The target is a phosphocarrier protein from bacteria, a small protein that relays phosphate during sugar uptake; the sequence shown may be one domain of it.

Target sequence: MTEKVTRQLKIVNEKGLHARAAAKLVEVVEGFDATAEVSHNGQSASGDSIMGLLMLAAAKGSTIDVEIAGSDAEPLADAMAALVADRFGEDM

The binder is a minibinder of 91 residues.

Starting design: DDIVKNIKRRVRRKMKKLFKKIRKLIRSAKGSGRSRRRLLREIERMIFDYLFEIEDEVDDFPDEEILRFFIKVHLEIPKIFFELEDFIEEQ

Predicted structure:
Amino acid sequence: MTEKVTRQLKIVNEKGLHARAAAKLVEVVEGFDATAEVSHNGQSASGDSIMGLLMLAAAKGSTIDVEIAGSDAEPLADAMAALVADRFGEDM
Amino acid sequence: DDIVKNIKRRVRRKMKKLFKKIRKLIRSAKGSGRSRRRLLREIERMIFDYLFEIEDEVDDFPDEEILRFFIKVHLEIPKIFFELEDFIEEQ
Repeated sequence: MTEKVTRQLKIVNEKGLHARAAAKLVEVVEGFDATAEVSHNGQSASGDSIMGLLMLAAAKGSTIDVEIAGSDAEPLADAMAALVADRFGEDM
Repeated sequence: DDIVKNIKRRVRRKMKKLFKKIRKLIRSAKGSGRSRRRLLREIERMIFDYLFEIEDEVDDFPDEEILRFFIKVHLEIPKIFFELEDFIEEQ
């Protein structure tokens, strides 16, 4: 039985959850047999929708809530957390 | 300051050109039988190409005012996309 995994991830890069960051997040989600729902400020978006993620307007210093389900839920949660903590691969 | 103004002007001009191309695409698709889903994916790709291009301009000239402008564009564009999506699906 697969269970849901939840995480709270702090945005630490200067540009926040912008187009390239959202694209990288979607790429990570698509690499796992799991789905993610990302929430911020009472809005939510699928982790496979770059445009939806942009609408969240998650800026540096804010926290996004992630709910993940599927057979790969735990490794996807770990990968998403690592990506966000790595500033989406940005130097700042 | 003149550099900042020139970057903003260029970003706005490219945005106008982007949406002019999108409007032409929508008009031509009405007569072609192209699925709404394919049309929306193409529009989305055009938008992402634009957003990636303006990110490169911000990276080439780091500036607080340019960064704030970049963030403002990122807030506005998805709103326009979803309005276009609603319009296309009502057709």

The starting design sits on the target through two of its helices, helix 2 and helix 3, while helix 1 makes no steady contact. The target surface has two characters. One side is charged and polar: K15 and H18 in a loop, R20 at the start of a helix, and the acidic E90 nearby. The other is greasy: A19, A23, I50, M51, L54 and M55 in helices, with A57 in a loop beside them.

The binder's helix 2 faces the charged side with acids. Its E55 forms salt bridges with target K15 and R20 and a hydrogen bond with target H18, although it also lies close to E90, which carries the same charge. Binder D56 pairs with R20, and binder D59 with K15. Further along the helix, binder F52 packs against A19 and R20 and its backbone hydrogen-bonds to R20, L51 rests on A19, and I47 and F48 cover M51, with F48 also reaching I50. From helix 3, binder L67 and F70 lie over K15, F70 and H74 meet H18, and L75 covers A57. Binder P78, K79, F81 and F82 complete the greasy side around M51, G52, L54 and M55. Everything said here about structure or binding is the output of computation; nothing has been measured.

The mutation F70L replaces an aromatic residue of helix 3 that packs on target K15 and H18. The mutant is predicted to diminish binding, and the working design stays as it is. L70 still packs on K15 but no longer on H18. Nearby, binder E55 turns to the backbone of A19 and gives up its salt bridge with K15 and its hydrogen bond with H18. Leucine is smaller than phenylalanine and probably covers this patch less well.

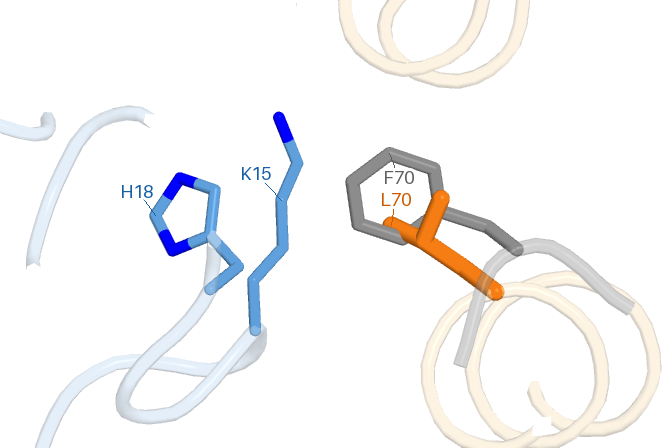
Close-up of F70L beside target K15 and H18, with the old side chain in gray, the new one in orange and the target's residues in blue. Each close-up shows one of several predicted models, with close polar atoms joined by dashes; only those that persist from model to model count as bonds in the text.

F52Y adds a hydroxyl group to a ring in helix 2 that packs on target A19 and R20, and whose backbone hydrogen-bonds to R20. By the model, this mutant is less likely to bind than the working design, which is kept. Y52 retains R20 and the backbone bond but loses A19. Binder L51 leaves A19 too, while F48 swaps M51 for A19 and A23. The weaker hold of Y52 and L51 on A19 may account for the drop.

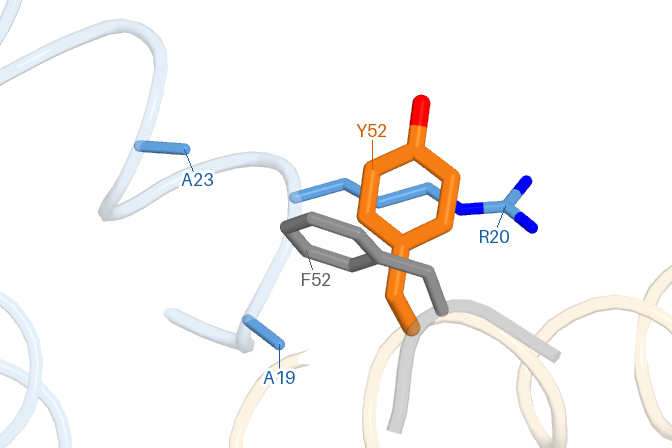
Close-up of F52Y in helix 2, with target A19, R20 and A23 drawn.

L39V trims a side chain in helix 2 that has no steady contact with the target. Computed binding is essentially unchanged, and L39 is retained. V39 has no steady contact either, so a neutral result is what one would expect of a small change away from the interface.

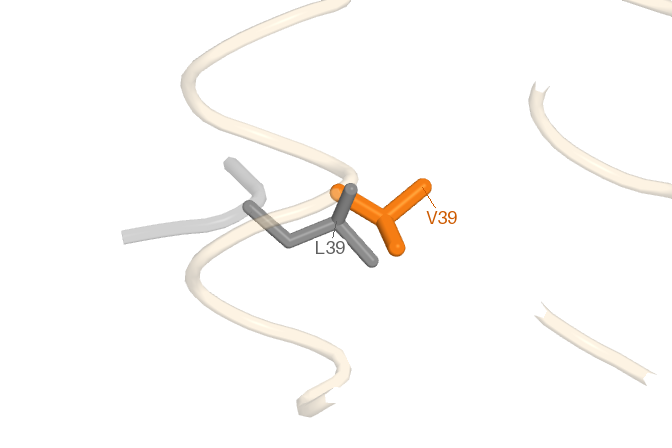
Close-up of L39V in helix 2, where no target residue is close enough to be drawn.

The next mutant, F52W/E55Q/P78Q, changes three contact residues. F52 packs on target A19 and R20, E55 holds K15, H18 and R20 through charge and hydrogen bonding, and P78 in helix 3 packs on M51, L54 and M55. The mutant scores far below the working design, which remains in place. The model finds no reliable placement for it, so new contacts cannot be read. The loss of E55's negative charge opposite K15 and R20 is one plausible contributor, but the three mutations are not separated here.

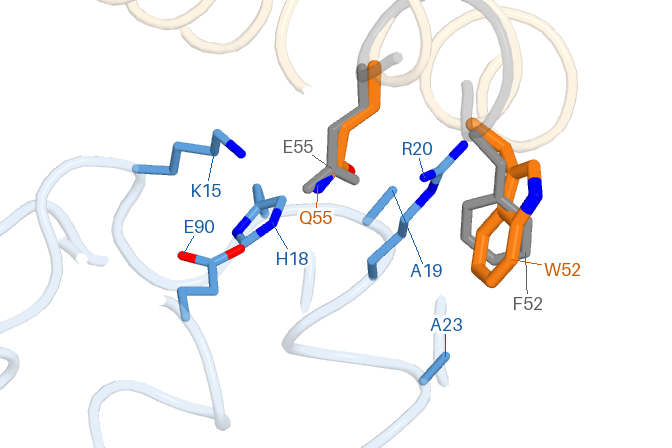
Close-up of F52W and E55Q, with target K15, H18, A19, R20, A23 and E90 drawn.

In F48Y/D59S/L67I, the first mutation alters a ring packed on target I50 and M51, the second an acid paired with K15, and the third a leucine lying over K15. Computed binding goes down sharply, and none of the three is carried forward. Again the model gives no dependable arrangement. Serine cannot replace the charge that D59 offers K15, which may matter, though the result belongs to the trio as a whole.

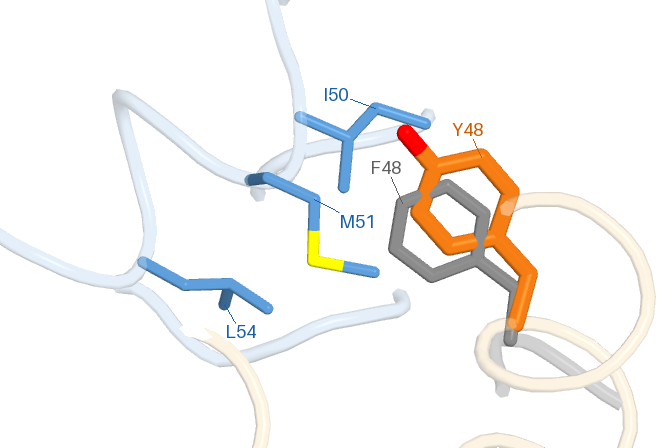
Close-up of F48Y in helix 2, with target I50, M51 and L54 drawn.

E55Q on its own keeps the length of the side chain but removes its charge. E55 forms salt bridges with target K15 and R20, hydrogen-bonds to H18, and sits near the like-charged E90. The mutant is predicted to bind less well, and E55 stays. Q55 still packs on K15 and R20 and hydrogen-bonds to H18, R20 and E90, so it is far from idle. What it lacks is the pair of salt bridges, and their loss probably outweighs any relief from being near E90.

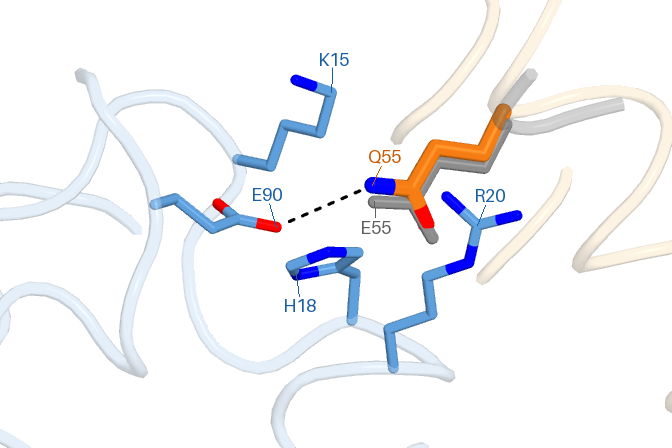
Close-up of E55Q in helix 2, with target K15, H18, R20 and E90 drawn.

I26V/V58I/H74T combines a helix 1 residue without steady contact, a helix 2 residue that only grazes target K15, and a histidine in helix 3. That histidine packs on H18, A19 and L54, and its side chain hydrogen-bonds to the backbone of A19. The mutant scores below the working design, which is unchanged. None of the three new residues has a steady contact. Binder E55 shifts to the backbones of A19 and R20, losing its salt bridge with K15 and its bond with H18. The small threonine probably cannot fill H74's role, though the other two mutations may also contribute.

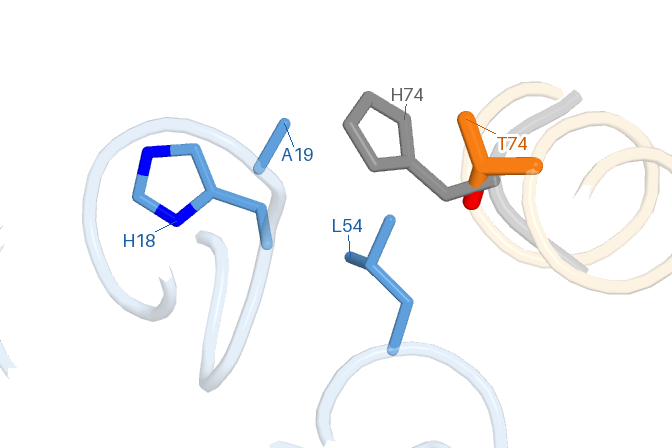
Close-up of H74T in helix 3, with target H18, A19 and L54 drawn.

I47Y/F70H/F81Y touches both contacting helices. I47 and F81 each pack on target M51, and F70 packs on K15 and H18. The model expects this mutant to bind less well, and the working design holds. Y47 and Y81 both keep M51, and binder E44 now packs there too. H70, however, has only a marginal contact with H18 and none with K15, and E55 loses its salt bridge with K15. Histidine is smaller and more polar than phenylalanine, so F70H is a reasonable suspect, but it is not isolated from its companions.

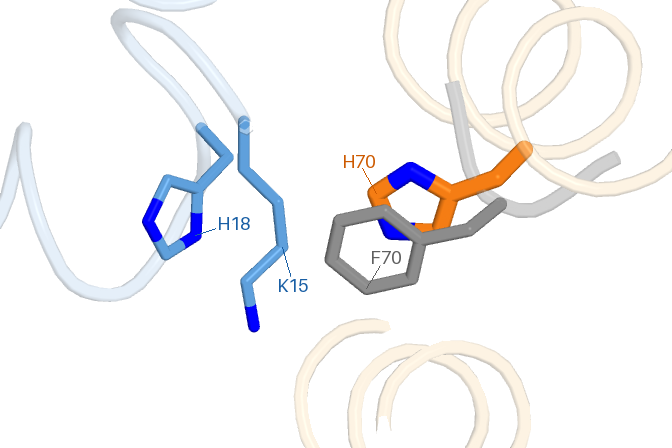
Close-up of F70H in helix 3, with target K15 and H18 drawn.

F52Y/F81Y/F82V alters three phenylalanines. F52 packs on target A19 and R20 and adds its backbone bond to R20; F81 packs on M51; F82 covers M51, G52 and M55. Predicted binding falls, and all three phenylalanines stay. Y52 keeps R20 and the backbone bond but not A19, Y81 has no steady contact, and V82 reaches only M55. Around them, binder L51 loses A19 and P78 loses L54, while V58 gains K15 and E44 gains M51. Valine's smaller surface may explain part of the loss at position 82; the share of each mutation is unknown.

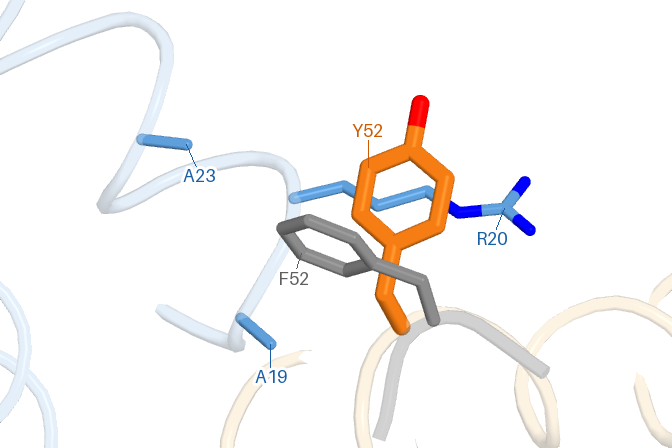
Close-up of F52Y in helix 2, with target A19, R20 and A23 drawn.

I47P/F52V/F81Y works on the same greasy region. I47 and F81 pack on target M51, and F52 packs on A19 and R20 with a backbone bond to R20. This mutant, too, is less likely to bind, by the model, and is not adopted. P47 and Y81 still pack on M51, but V52 meets only R20 and the backbone bond is gone. Binder F48 moves from M51 to A19 and A23, and L75 from A57 to M55. Valine offers less surface than phenylalanine, which may weaken the centre of helix 2, though the proline could also be at fault.

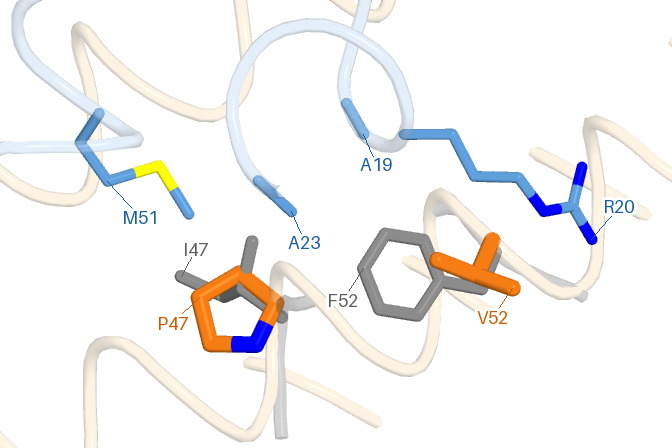
Close-up of I47P and F52V in helix 2, with target A19, R20, A23 and M51 drawn.

F48L/F52D/E55W rewrites three helix 2 contacts: F48 on target I50 and M51, F52 on A19 and R20, and E55 with its salt bridges to K15 and R20. The mutant is predicted to diminish binding greatly, and the working design is untouched. No trustworthy pose emerges. Tryptophan carries no charge to answer K15 and R20, a likely handicap, but nothing here tells the three mutations apart.

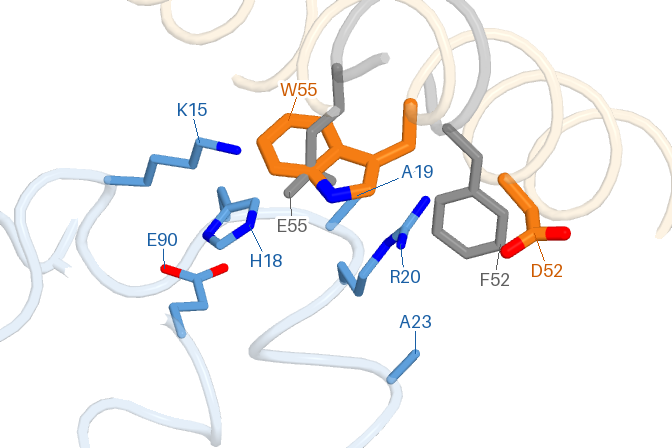
Close-up of F52D and E55W in helix 2, with target K15, H18, A19, R20, A23 and E90 drawn.

In E44Y/I47V/E55V, E44 has only a slight contact with target M51, I47 packs on that same methionine, and E55 holds K15, H18 and R20. Computed binding drops by a wide margin, so the working design is kept. The placement is too uncertain to interpret. Valine at position 55 can form neither a salt bridge nor a side-chain hydrogen bond, which probably hurts, with the contribution of the other two left open.

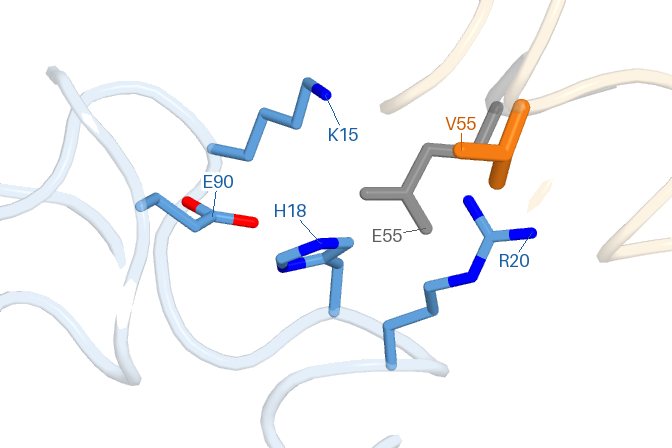
Close-up of E55V, laid onto the earlier design's pose, with target K15, H18, R20 and E90 drawn.

L67V/H74Y/K79L changes three helix 3 residues. L67 packs on target K15, H74 packs on H18, A19 and L54 and hydrogen-bonds to the backbone of A19, and K79 packs on M55. The mutant scores far below the working design, which carries on unaltered. Its position on the target is not resolved with any confidence. Tyrosine is larger than histidine and may not fit the same space, but the effect cannot be pinned on one mutation.

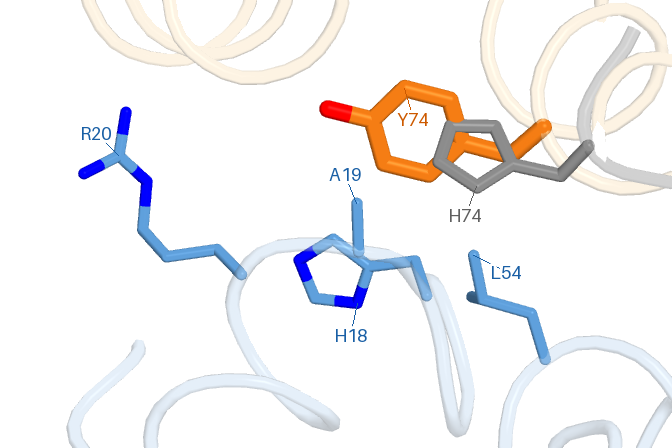
Close-up of H74Y in helix 3, with target H18, A19, R20 and L54 drawn.

F48L stands alone in the next mutant. F48 packs on target I50 and M51 from helix 2. The mutation is predicted to boost binding strongly, and L48 enters the working design. L48 packs on the same two residues, binder E44 now packs on M51 as well, and P78 lets go of M51 while keeping L54 and M55. These modest changes do not account for so large a gain. A smaller, still greasy side chain may simply suit this spot better than a ring.

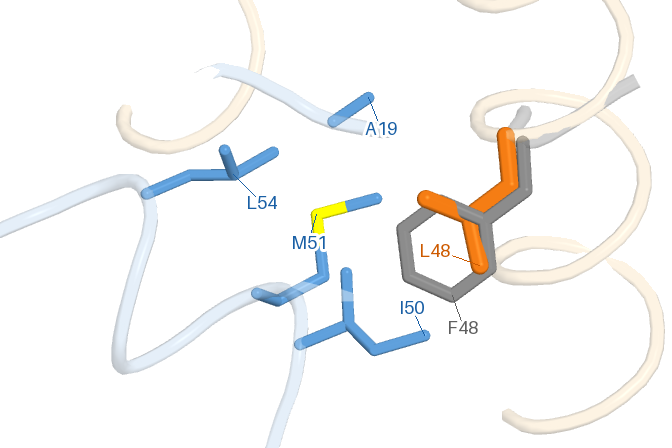
Close-up of F48L in helix 2, with target A19, I50, M51 and L54 drawn.

On this new background, E55K/D59N/L67A reverses one charge, removes another and shortens a leucine. E55 and D59 both form salt bridges with target K15, E55 also with R20, and L67 packs on K15. The mutant is much less likely to bind, by the model, and the working design keeps all three residues. The pose is not reliable enough to describe. A lysine at position 55 would bring positive charge towards K15 and R20, where repulsion is the likely consequence, although the other mutations may add to the harm.

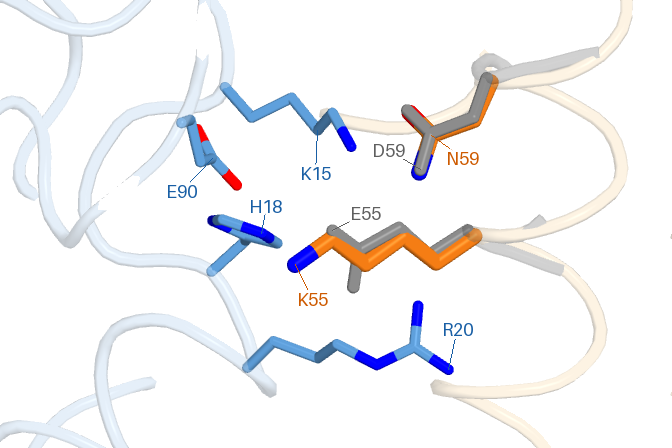
Close-up of E55K and D59N, laid onto the earlier design's pose, with target K15, H18, R20 and E90 drawn.

L48W/P78Y/F82Y places larger side chains at three greasy contacts. L48 packs on target I50 and M51, P78 on L54 and M55, and F82 on M51, G52 and M55. Predicted binding collapses, and the working design stands. The model cannot settle how this mutant would sit. Extra bulk may crowd the surface, but which position suffers most is unknown.

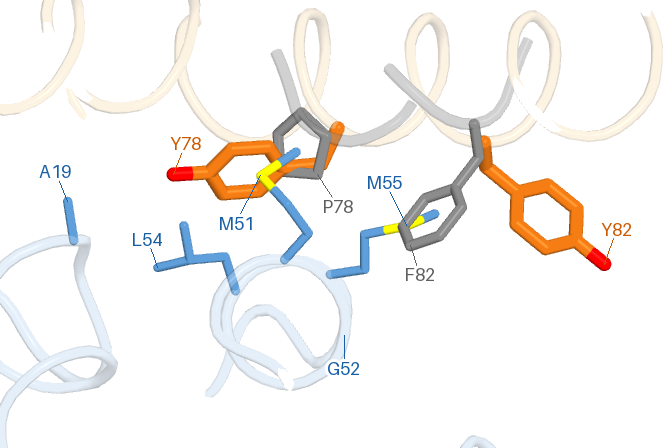
Close-up of P78Y and F82Y in helix 3, with target A19, M51, G52, L54 and M55 drawn.

L51M swaps one greasy side chain for another at a helix 2 position that packs on target A19. Computed binding goes down markedly, and L51 is retained. The binder's new methionine packs on A19 and also on L54, so it gains a contact. The visible loss lies elsewhere: binder E55 turns to the backbones of A19 and R20 and gives up its packing and salt bridge with K15 and its hydrogen bond with H18. That lost charge pairing is a plausible cause.

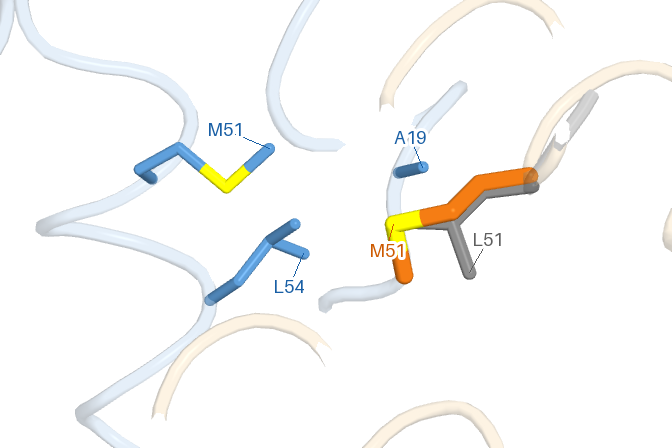
Close-up of L51M in helix 2, with target A19, M51 and L54 drawn.

I47L/F52Y/F81Y joins three mutations on the L48 background. I47 and F81 pack on target M51, and F52 packs on A19 and R20. The mutant scores above the working design, and L47, Y52 and Y81 are all carried forward. L47 and Y81 still pack on M51. Y52 keeps both A19 and R20, and its backbone now hydrogen-bonds to R20. This time tyrosine holds on to A19, unlike in the earlier mutants with F48, which may help explain the better result. The gain belongs to the three together.

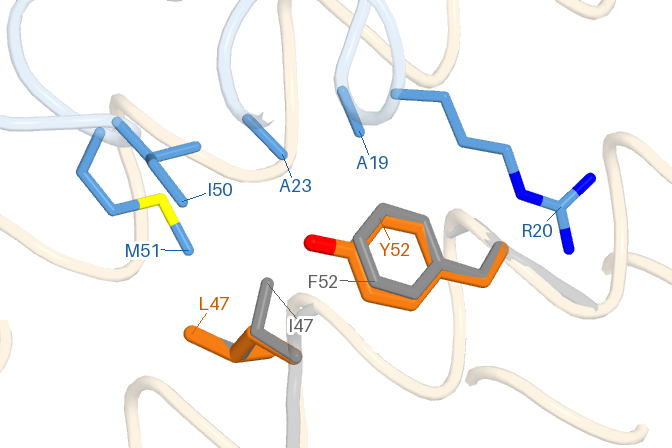
Close-up of I47L and F52Y in helix 2, with target A19, R20, A23, I50 and M51 drawn.

P78A replaces a helix 3 residue that packs on target L54 and M55. Binding is predicted to be about the same, and P78 stays. A78 packs on M51 as well as L54 and M55, and binder V58 and I71 gain K15 and A57 respectively. Against this, Y52 loses its backbone bond to R20, D56 loses its salt bridge with R20, and L75 trades A57 for M55. Gains and losses may roughly cancel.

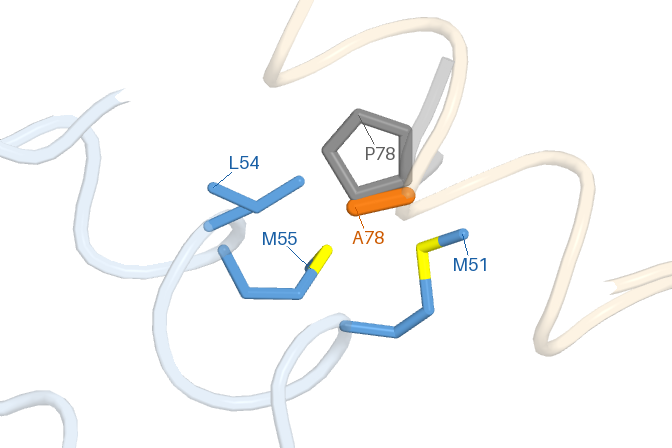
Close-up of P78A in helix 3, with target M51, L54 and M55 drawn.

The best design is therefore the one carrying I47L/F48L/F52Y/F81Y relative to the start. It is predicted to bind far better than the starting design, and the model places its interface with confidence.

Final design: DDIVKNIKRRVRRKMKKLFKKIRKLIRSAKGSGRSRRRLLREIERMLLDYLYEIEDEVDDFPDEEILRFFIKVHLEIPKIYFELEDFIEEQ

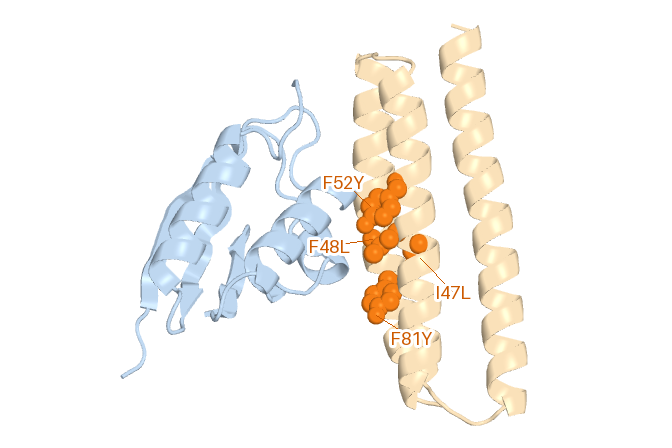
The whole final complex, with the target in pale blue, the binder in pale orange and the side chains that differ from the start shown as orange spheres.

Taken together, the predictions favor a binder that answers both characters of this surface. Opposite target K15, H18 and R20, they favor negative charge. Position 55 is the clearest case: glutamine alone lowers predicted binding, and tryptophan, valine and lysine appear only in mutants that fall much further. D59, facing K15, probably matters in the same way, but serine and asparagine were tried there only in company. D56 pairs with R20 and was never varied.

Over target I50 and M51, a compact greasy side chain is favored at position 48, where leucine alone brings a large predicted gain. Tyrosine and tryptophan there occur only in failing combinations, and leucine does not rescue a mutant that also carries F52D and E55W. Position 51 favors leucine over methionine against A19. At position 52, an aromatic residue that covers both A19 and R20 looks best, but context matters: tyrosine lowers predicted binding beside F48 and belongs to a favorable trio beside L48. Leucine at 47 and tyrosine at 81 share that trio, so their separate worth is unknown.

On helix 3, phenylalanine at position 70 is preferred to leucine over K15 and H18. H74, with its contacts to H18 and A19, and F82, over M51 and M55, are best left alone on present evidence, though their replacements were never tested singly. Position 78 accepts alanine as readily as proline, while glutamine and tyrosine appear there only in poor combinations. What the predictions advise against most clearly is giving up the acid at position 55; more tentatively, they caution against bulky rings at position 48 and against small side chains where F70, H74 and F82 now cover the target.